Engineer: The target is a bacterial glutamine amidotransferase, or possibly one domain of it. The site is a patch of strands and neighbouring loops, and the binder is an antibody Fv.

The target sequence is: MKTLIIDNYDSFTNNIAQYVYRVTNVSPVVVTNDYPFHKINLSEFNNIILSPGPGTPEKDEDFGICKRIIKEVNMPILGICLGHQGINHCFGGEVGKAPKPVHGYKELIVNSGDNLFKGLPNSFFAVRYHSLICTKLAPSLEATAYTQDGLIMAIAHKELPIYGVQFHPESIDSEFGVELIKNFIDISAEKSYRRPLHVRDFA

The starting design is: VH: QVQLQESGPGLVKPSETLSLTCTVSGFSFKIEFWHWVRQAPGKGLEWLGVIAYDGTTDYNTPFTSRLTISVDTSKNQFSLKLSSVTAADTAVYYCARIFDMAFDHWGQGTLVTVSS VL: EIVLTQSPDFQSVTPKEKVTITCRASQSIDDYLHWYQQKPDQSPKLLIKHASTLESGIPSRFSGSGSGTDFTLTINSLEAEDAATYYCQQSYSSPKTFGQGTKLEIK

Predicted complex (target, then binder):
Amino acid sequence: MKTLIIDNYDSFTNNIAQYVYRVTNVSPVVVTNDYPFHKINLSEFNNIILSPGPGTPEKDEDFGICKRIIKEVNMPILGICLGHQGINHCFGGEVGKAPKPVHGYKELIVNSGDNLFKGLPNSFFAVRYHSLICTKLAPSLEATAYTQDGLIMAIAHKELPIYGVQFHPESIDSEFGVELIKNFIDISAEKSYRRPLHVRDFA
Amino acid sequence: QVQLQESGPGLVKPSETLSLTCTVSGFSFKIEFWHWVRQAPGKGLEWLGVIAYDGTTDYNTPFTSRLTISVDTSKNQFSLKLSSVTAADTAVYYCARIFDMAFDHWGQGTLVTVSS
Amino acid sequence: EIVLTQSPDFQSVTPKEKVTITCRASQSIDDYLHWYQQKPDQSPKLLIKHASTLESGIPSRFSGSGSGTDFTLTINSLEAEDAATYYCQQSYSSPKTFGQGTKLEIK
């Protein structure tokens, strides 16, 4: 399985790359969000990870080619922090100020036990580092994890293999980060040959 | 779409155990934290504790020795037991959930009277 | 634990007047303060989140302000249906705590 990582200029994108390598024994390709979309040979990849990053997915300057990837590319996608927010935004949801901005704090989350969370405990500690959050989900998305304070921590598309996490699985202080990445890679292996026809059916 | 409904005996004798159940309807039981809050007659609201689907709990400190919150995953129910009750435990008991840091859904509440 | 002290405990008010209720926290809680309305024999109803964000479906005559330790709930042009007890609540830290309440009655 070969992963493309879109780096939104995040200091810890290499941690994501290391976890992907540990799971797959294949080094992912990392490009920045201002890399020319047409230079990417998508046929060499099985899945895409959209990194954390500064700013907001509402500004093309901050999100770059991630917007086009979410809207046009037909393969499994995992969005982390900014990437998670961008998935919601691109499907017609709302992103706004987090009611409790967080700078590297561990917090207990509960999760669905499905997809990204398959085989993981129903609750575990994850690192949060964000000032924005999904305030309203697009109708095509559902929440798959929450904090004790009822803040959305993960999303999944109801039909497509598109997932987001608000927390940082790539942080060494997050529990089960490697296992979550492995679950995404396993989903990618199962769904590599599907033709989702609903990627462009935005509300 | 989340609905919460408290049930249990309305009268409990002093020194006995108060026992209540909250029945949850809706899709989110597994991915939510479920809270108990009480209100003594003519007084304010007091948070008692919280439980996750896997049985992980957090209790308000004064209640740690007397309070047990549990979950029955087969029935989408969570329960409260408060041992060694006194008249001070007479209250309306609410189950509730938090969204976006605030209690946005509450059960109807059930009055429990501790009296001999 | 964080203590929330409301003022006043009780207020008798005239319809269409402006009403102000305060909540003081024993330490800074940023804007992690929420306001609830409770009518007799009813469950609490969320009015305002995060000090100033009006909950969906709540009339615009309700507003909130403040941050840190001092918070205010304002009812601009009181209506008869606003007679209730009002509570502030903090979500800054565990345990979650409520103010003692402010009862509003109509003159």

Analyst: Every structure and binding outcome here is a computed prediction, and none is measured. HC and LC mark the binder's heavy and light chains, and numbering runs sequentially along each chain instead of following an antibody scheme.

At the start, CDR-H1 lies across target L108, V110 and Y146, while CDR-H2 meets target N122 and S123. CDR-H3 sits against the loop around target D149, and the light chain reaches target P99, K100 and D149.

Engineer: Does the HC I31V mutant bind the target less well than the starting design?

Analyst: Yes, it is predicted to bind far less well. In CDR-H1, the isoleucine rests against target N111, S112 and Y146. Valine is only one carbon smaller, yet the mutant cannot be placed reliably on the target. The extra reach may be needed to fill that space. The start remains our working design.

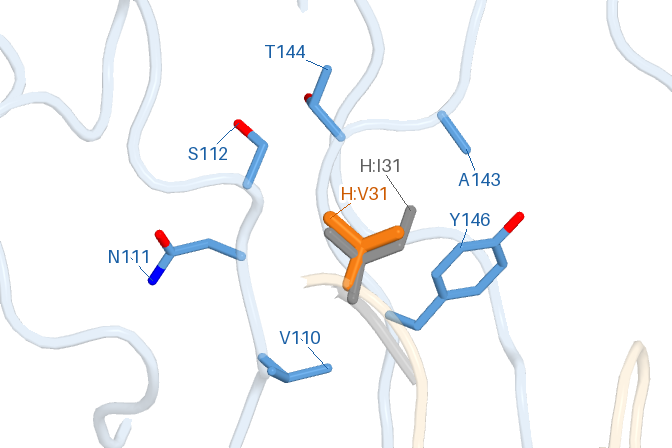
HC I31V is shown near target N111, S112 and Y146, with the old side chain gray, the new one orange and target residues blue. These views use one predicted model apiece and draw its polar contacts as dashes; the discussion ignores those that don't recur across predictions.

Engineer: Does HC E32K make the association less stable?

Analyst: Yes, the modelled association is far less stable. This CDR-H1 glutamate lies against target Y146, and with lysine no dependable arrangement emerges. A longer, positive side chain may fit poorly beside that ring, though there are no new contacts to confirm it. The change is dropped.

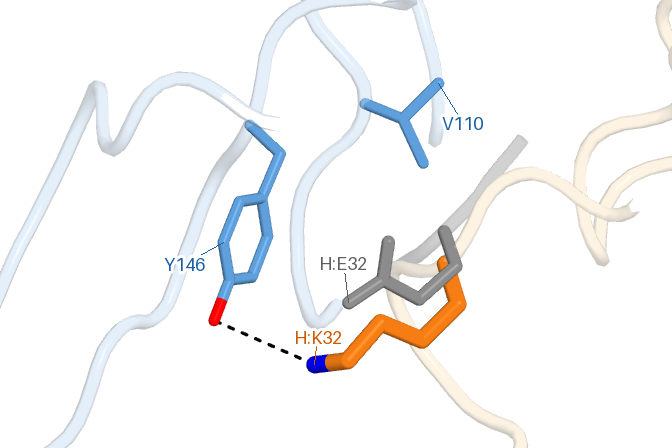
HC E32K is shown with target V110 and Y146.

Engineer: Is HC M101K bad news for binding?

Analyst: Yes, very bad news in the prediction. The CDR-H3 methionine nestles among target P99, K100, D149 and L151, and its backbone hydrogen-bonds to that of D149. The mutant's position on the target is uncertain. I infer that this partly nonpolar spot resists burying a charge, even with an aspartate nearby. Methionine stays.

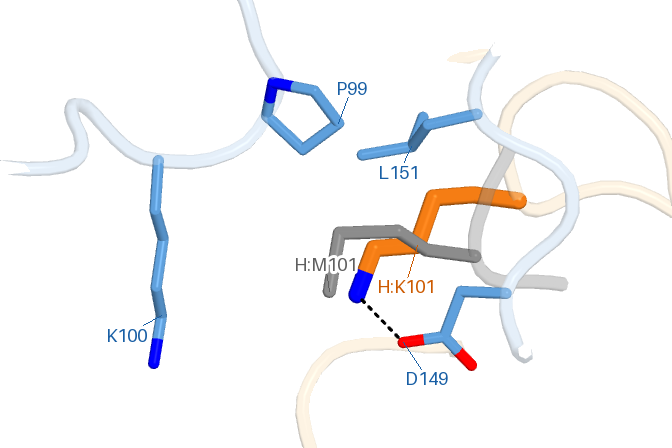
HC M101K is shown with target P99, K100, D149 and L151.

Engineer: Does the HC E32N mutant bind less well than the working design?

Analyst: No, it is predicted to bind better. Where glutamate leans on target Y146, asparagine only grazes that ring and target V110, so added contact does not explain the gain. Taking lysine into account too, a shorter, neutral side chain probably suits this rather hydrophobic surface better than either charge, because it sheds its surrounding water more easily. HC E32N joins the working design.

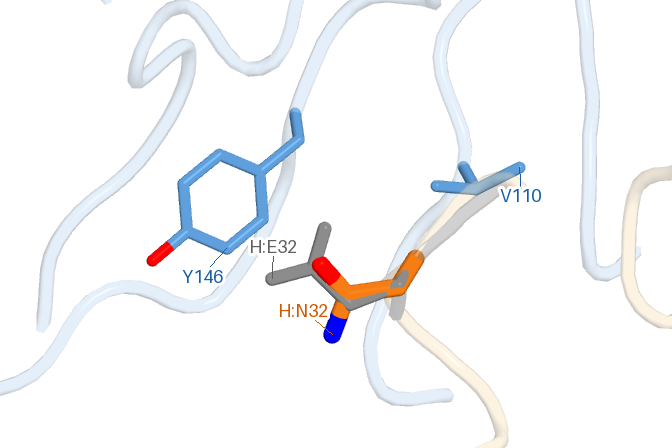
HC E32N is shown with target V110 and Y146.

Engineer: Does HC K30D destabilize the association?

Analyst: Yes, the computed association is much less stable. This CDR-H1 lysine lies along target S112, and its backbone hydrogen-bonds to target N122. Aspartate shortens the side chain and reverses its charge, but without a trustworthy placement I cannot separate those effects. The working design keeps lysine.

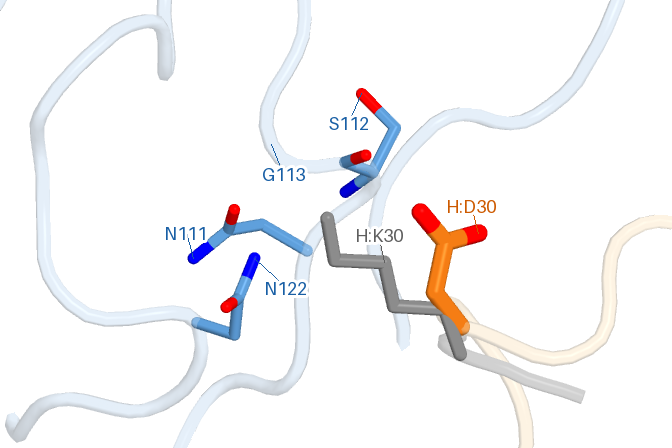
HC K30D is shown with target S112 and N122.

Engineer: Is HC F33W bad news for the binder?

Analyst: No, it is good news for predicted binding. The CDR-H1 phenylalanine covers target L108, V110, T147 and Q148. Tryptophan keeps all of that and adds a hydrogen bond to the backbone of target T147. Its broader ring carries an NH donor that phenylalanine lacks, so it plausibly serves both the nonpolar surface and the polar backbone. The working design now carries HC E32N and F33W.

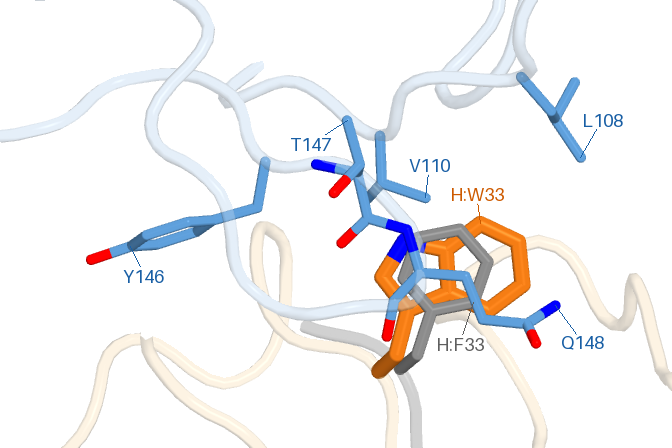
HC F33W is shown with target L108, V110, T147 and Q148.

Engineer: Does the HC F99Y mutant bind less well than that design?

Analyst: No, it is expected to bind about as well. In CDR-H3, phenylalanine touches target Y146 and I152. Tyrosine keeps the former and loses the latter, while HC T56 gains contact with target L108. These shifts may offset each other. With no clear benefit from the hydroxyl, phenylalanine stays.

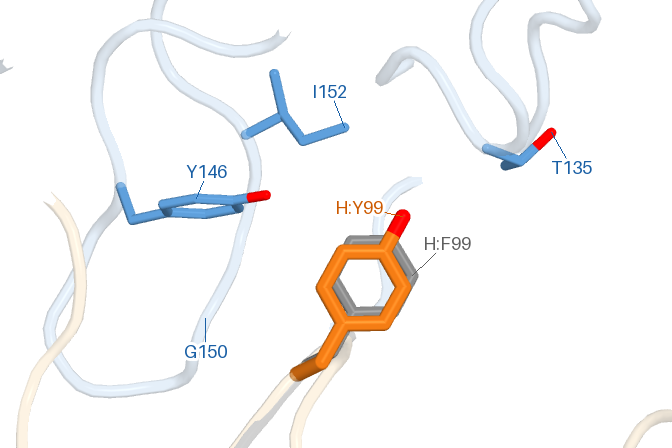
HC F99Y is shown with target Y146 and I152.

Engineer: Does HC I98N make the complex less stable?

Analyst: Yes, it is predicted to be less stable. Both residues at this CDR-H3 position sit against target D149, so the contacts do not explain the loss. Isoleucine's nonpolar bulk might help support the loop's shape. The change is not carried forward.

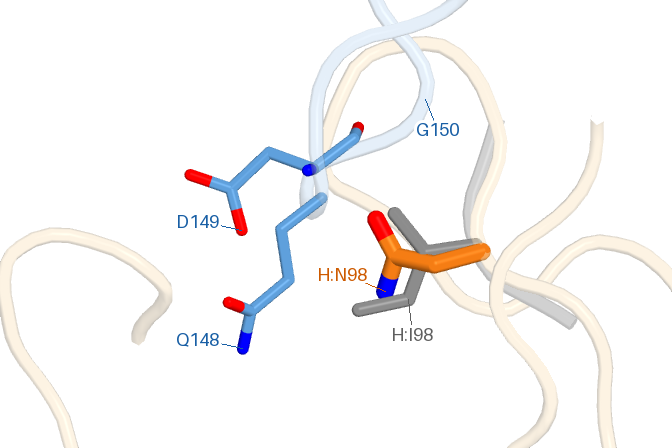
HC I98N is shown with target Q148, D149 and G150.

Engineer: Is LC K96Y bad news for binding?

Analyst: Yes, modelled binding is weaker. The CDR-L3 lysine forms a salt bridge with target D149, whereas tyrosine merely brushes target Q148 and D149. HC D58 picks up a hydrogen bond to target Q148, but that apparently cannot replace the charge pair. Lysine is retained.

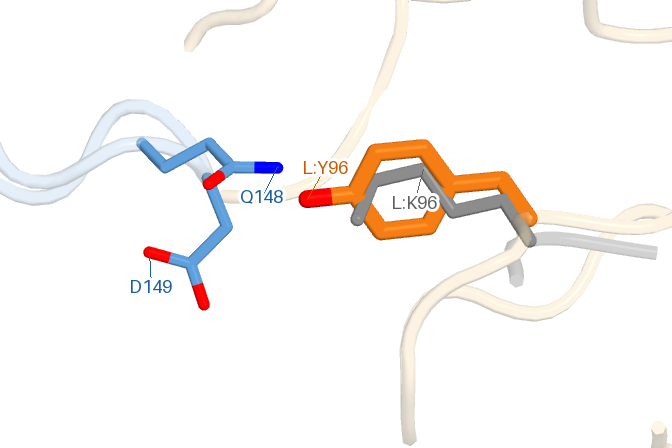
LC K96Y is shown with target Q148 and D149.

Engineer: Does the HC K30P mutant bind less well than the working design?

Analyst: Yes, less well according to the prediction. Proline preserves the backbone hydrogen bond to target N122 but gives up lysine's contact with target S112. That suggests the side chain contributes in its own right, although proline could also constrain CDR-H1 unfavorably. The working design is unchanged.

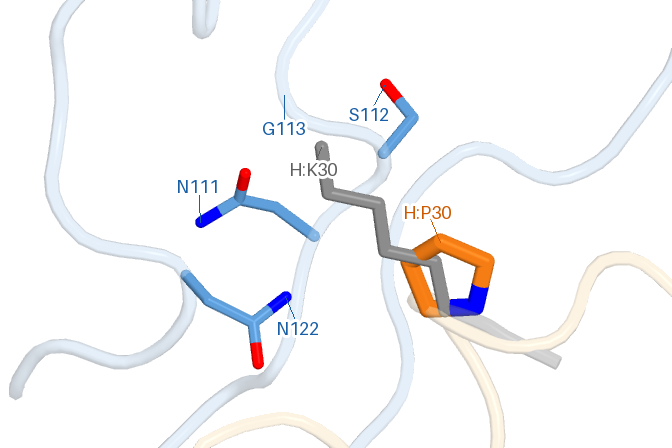
HC K30P is shown with target S112 and N122.

Engineer: Does HC W33Y make the association less stable?

Analyst: Yes, predicted stability falls sharply. Tyrosine still meets target V110, T147 and Q148, but loses both the contact with target L108 and the hydrogen bond to the T147 backbone. HC V50 also parts from target Q148. An aromatic ring with a donor seems insufficient unless its shape puts both in the proper places. Tryptophan stays.

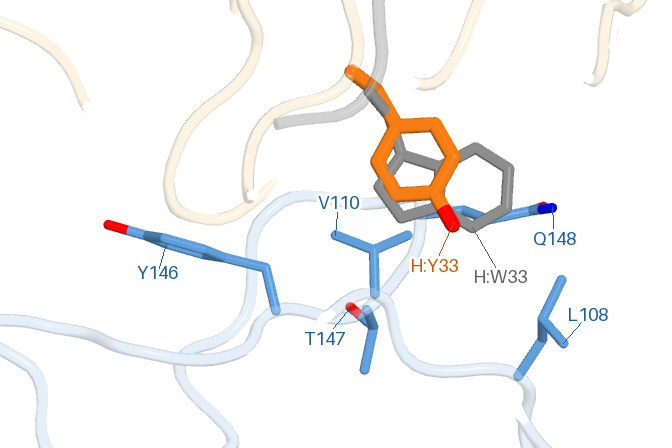
HC W33Y is shown with target L108, V110, T147 and Q148.

Engineer: Is HC D100Q bad news for the binder?

Analyst: No, it is neither good nor bad for computed binding. This CDR-H3 aspartate hydrogen-bonds to target G150, backbone to backbone. Glutamine keeps that bond and also reaches target T135, touching it and hydrogen-bonding to its backbone. The extra contacts bring no clear gain, perhaps because they only replace interactions with water. Aspartate remains.

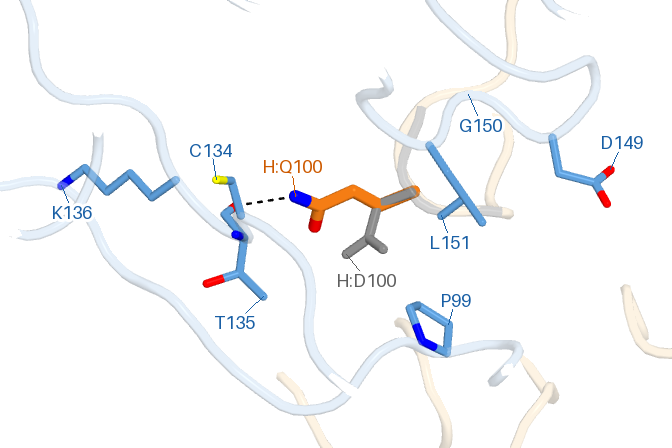
HC D100Q is shown with target T135 and G150.

Engineer: Does the HC W33V mutant bind the target less well?

Analyst: Yes, it is expected to bind far less well. Tryptophan spans from target L108 and V110 to T147 and Q148, and with valine the binder finds no convincing position. A small branched side chain presumably cannot cover that surface, and it has no donor for the target backbone. The change is dropped.

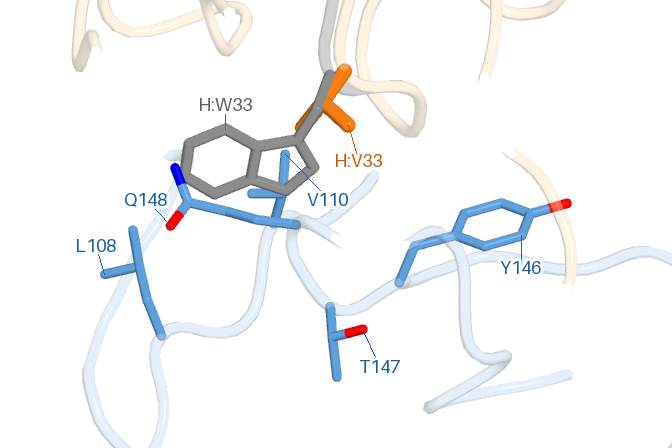
HC W33V is shown with target L108, V110, T147 and Q148.

Engineer: With HC W33 now in the working design, does HC K30D make the association less stable?

Analyst: Yes, the modelled association is less stable, though the drop is milder than with HC F33. This time the mutant can be placed, and aspartate only skims target S112, where lysine makes fuller contact. HC Y53 gains contact with target V110 and hydrogen bonds to target N122 and the N111 backbone. However, the backbone bonds from HC positions 30 and 54 to target N122 disappear. Tryptophan may anchor the complex through this rearrangement, but lysine is still preferred and stays.

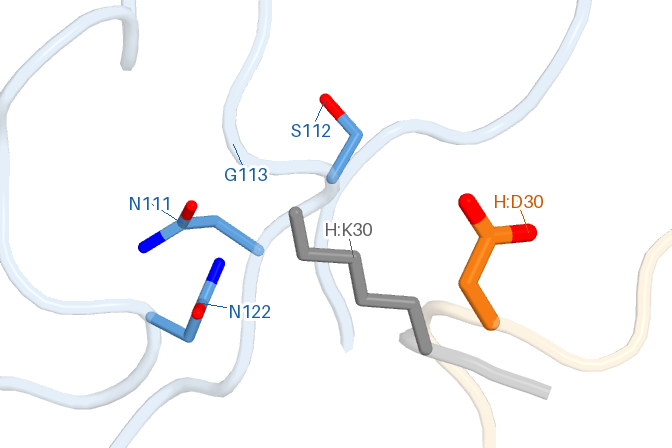
HC K30D is shown with target N111, S112 and N122.

Engineer: Which design comes out best overall?

Analyst: The one carrying HC E32N and HC F33W. It is predicted to bind far better than the start, with moderate confidence in the modelled interface.

Its sequence is: VH: QVQLQESGPGLVKPSETLSLTCTVSGFSFKINWWHWVRQAPGKGLEWLGVIAYDGTTDYNTPFTSRLTISVDTSKNQFSLKLSSVTAADTAVYYCARIFDMAFDHWGQGTLVTVSS VL: EIVLTQSPDFQSVTPKEKVTITCRASQSIDDYLHWYQQKPDQSPKLLIKHASTLESGIPSRFSGSGSGTDFTLTINSLEAEDAATYYCQQSYSSPKTFGQGTKLEIK

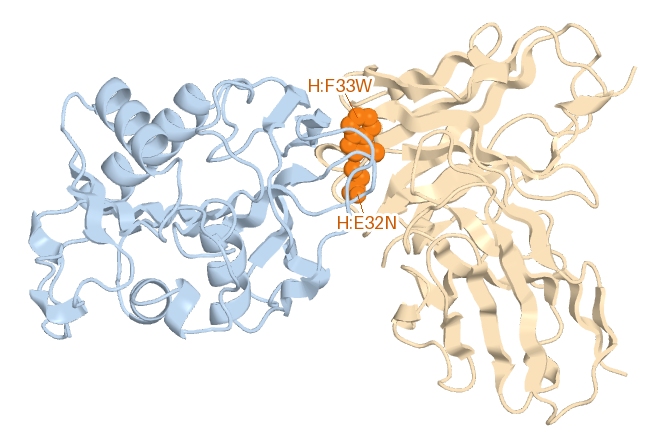
The whole final complex is shown with the target pale blue, the binder pale orange and the side chains of HC N32 and W33 as orange spheres.

Engineer: What does this target want from a binder?

Analyst: The predictions favor tryptophan at HC 33, covering target L108 and V110 while bonding to the T147 backbone, and a short, neutral asparagine at HC 32 beside target Y146. They favor nonpolar side chains at HC I31, I98 and M101, lysine at HC 30 against target S112, and a positive charge at LC 96 to pair with target D149. HC Y53 and D54 also engage the patch at target N122 and S123, and LC Y32 and H50 meet target P99, though no mutant tests them.

HC 99 tolerates tyrosine and HC 100 tolerates glutamine, without clear gain. The predictions argue against smaller side chains at HC 31 or 33, charge at HC 32 or 101, a polar replacement at HC 98, aspartate or proline at HC 30, and giving up the salt bridge to target D149.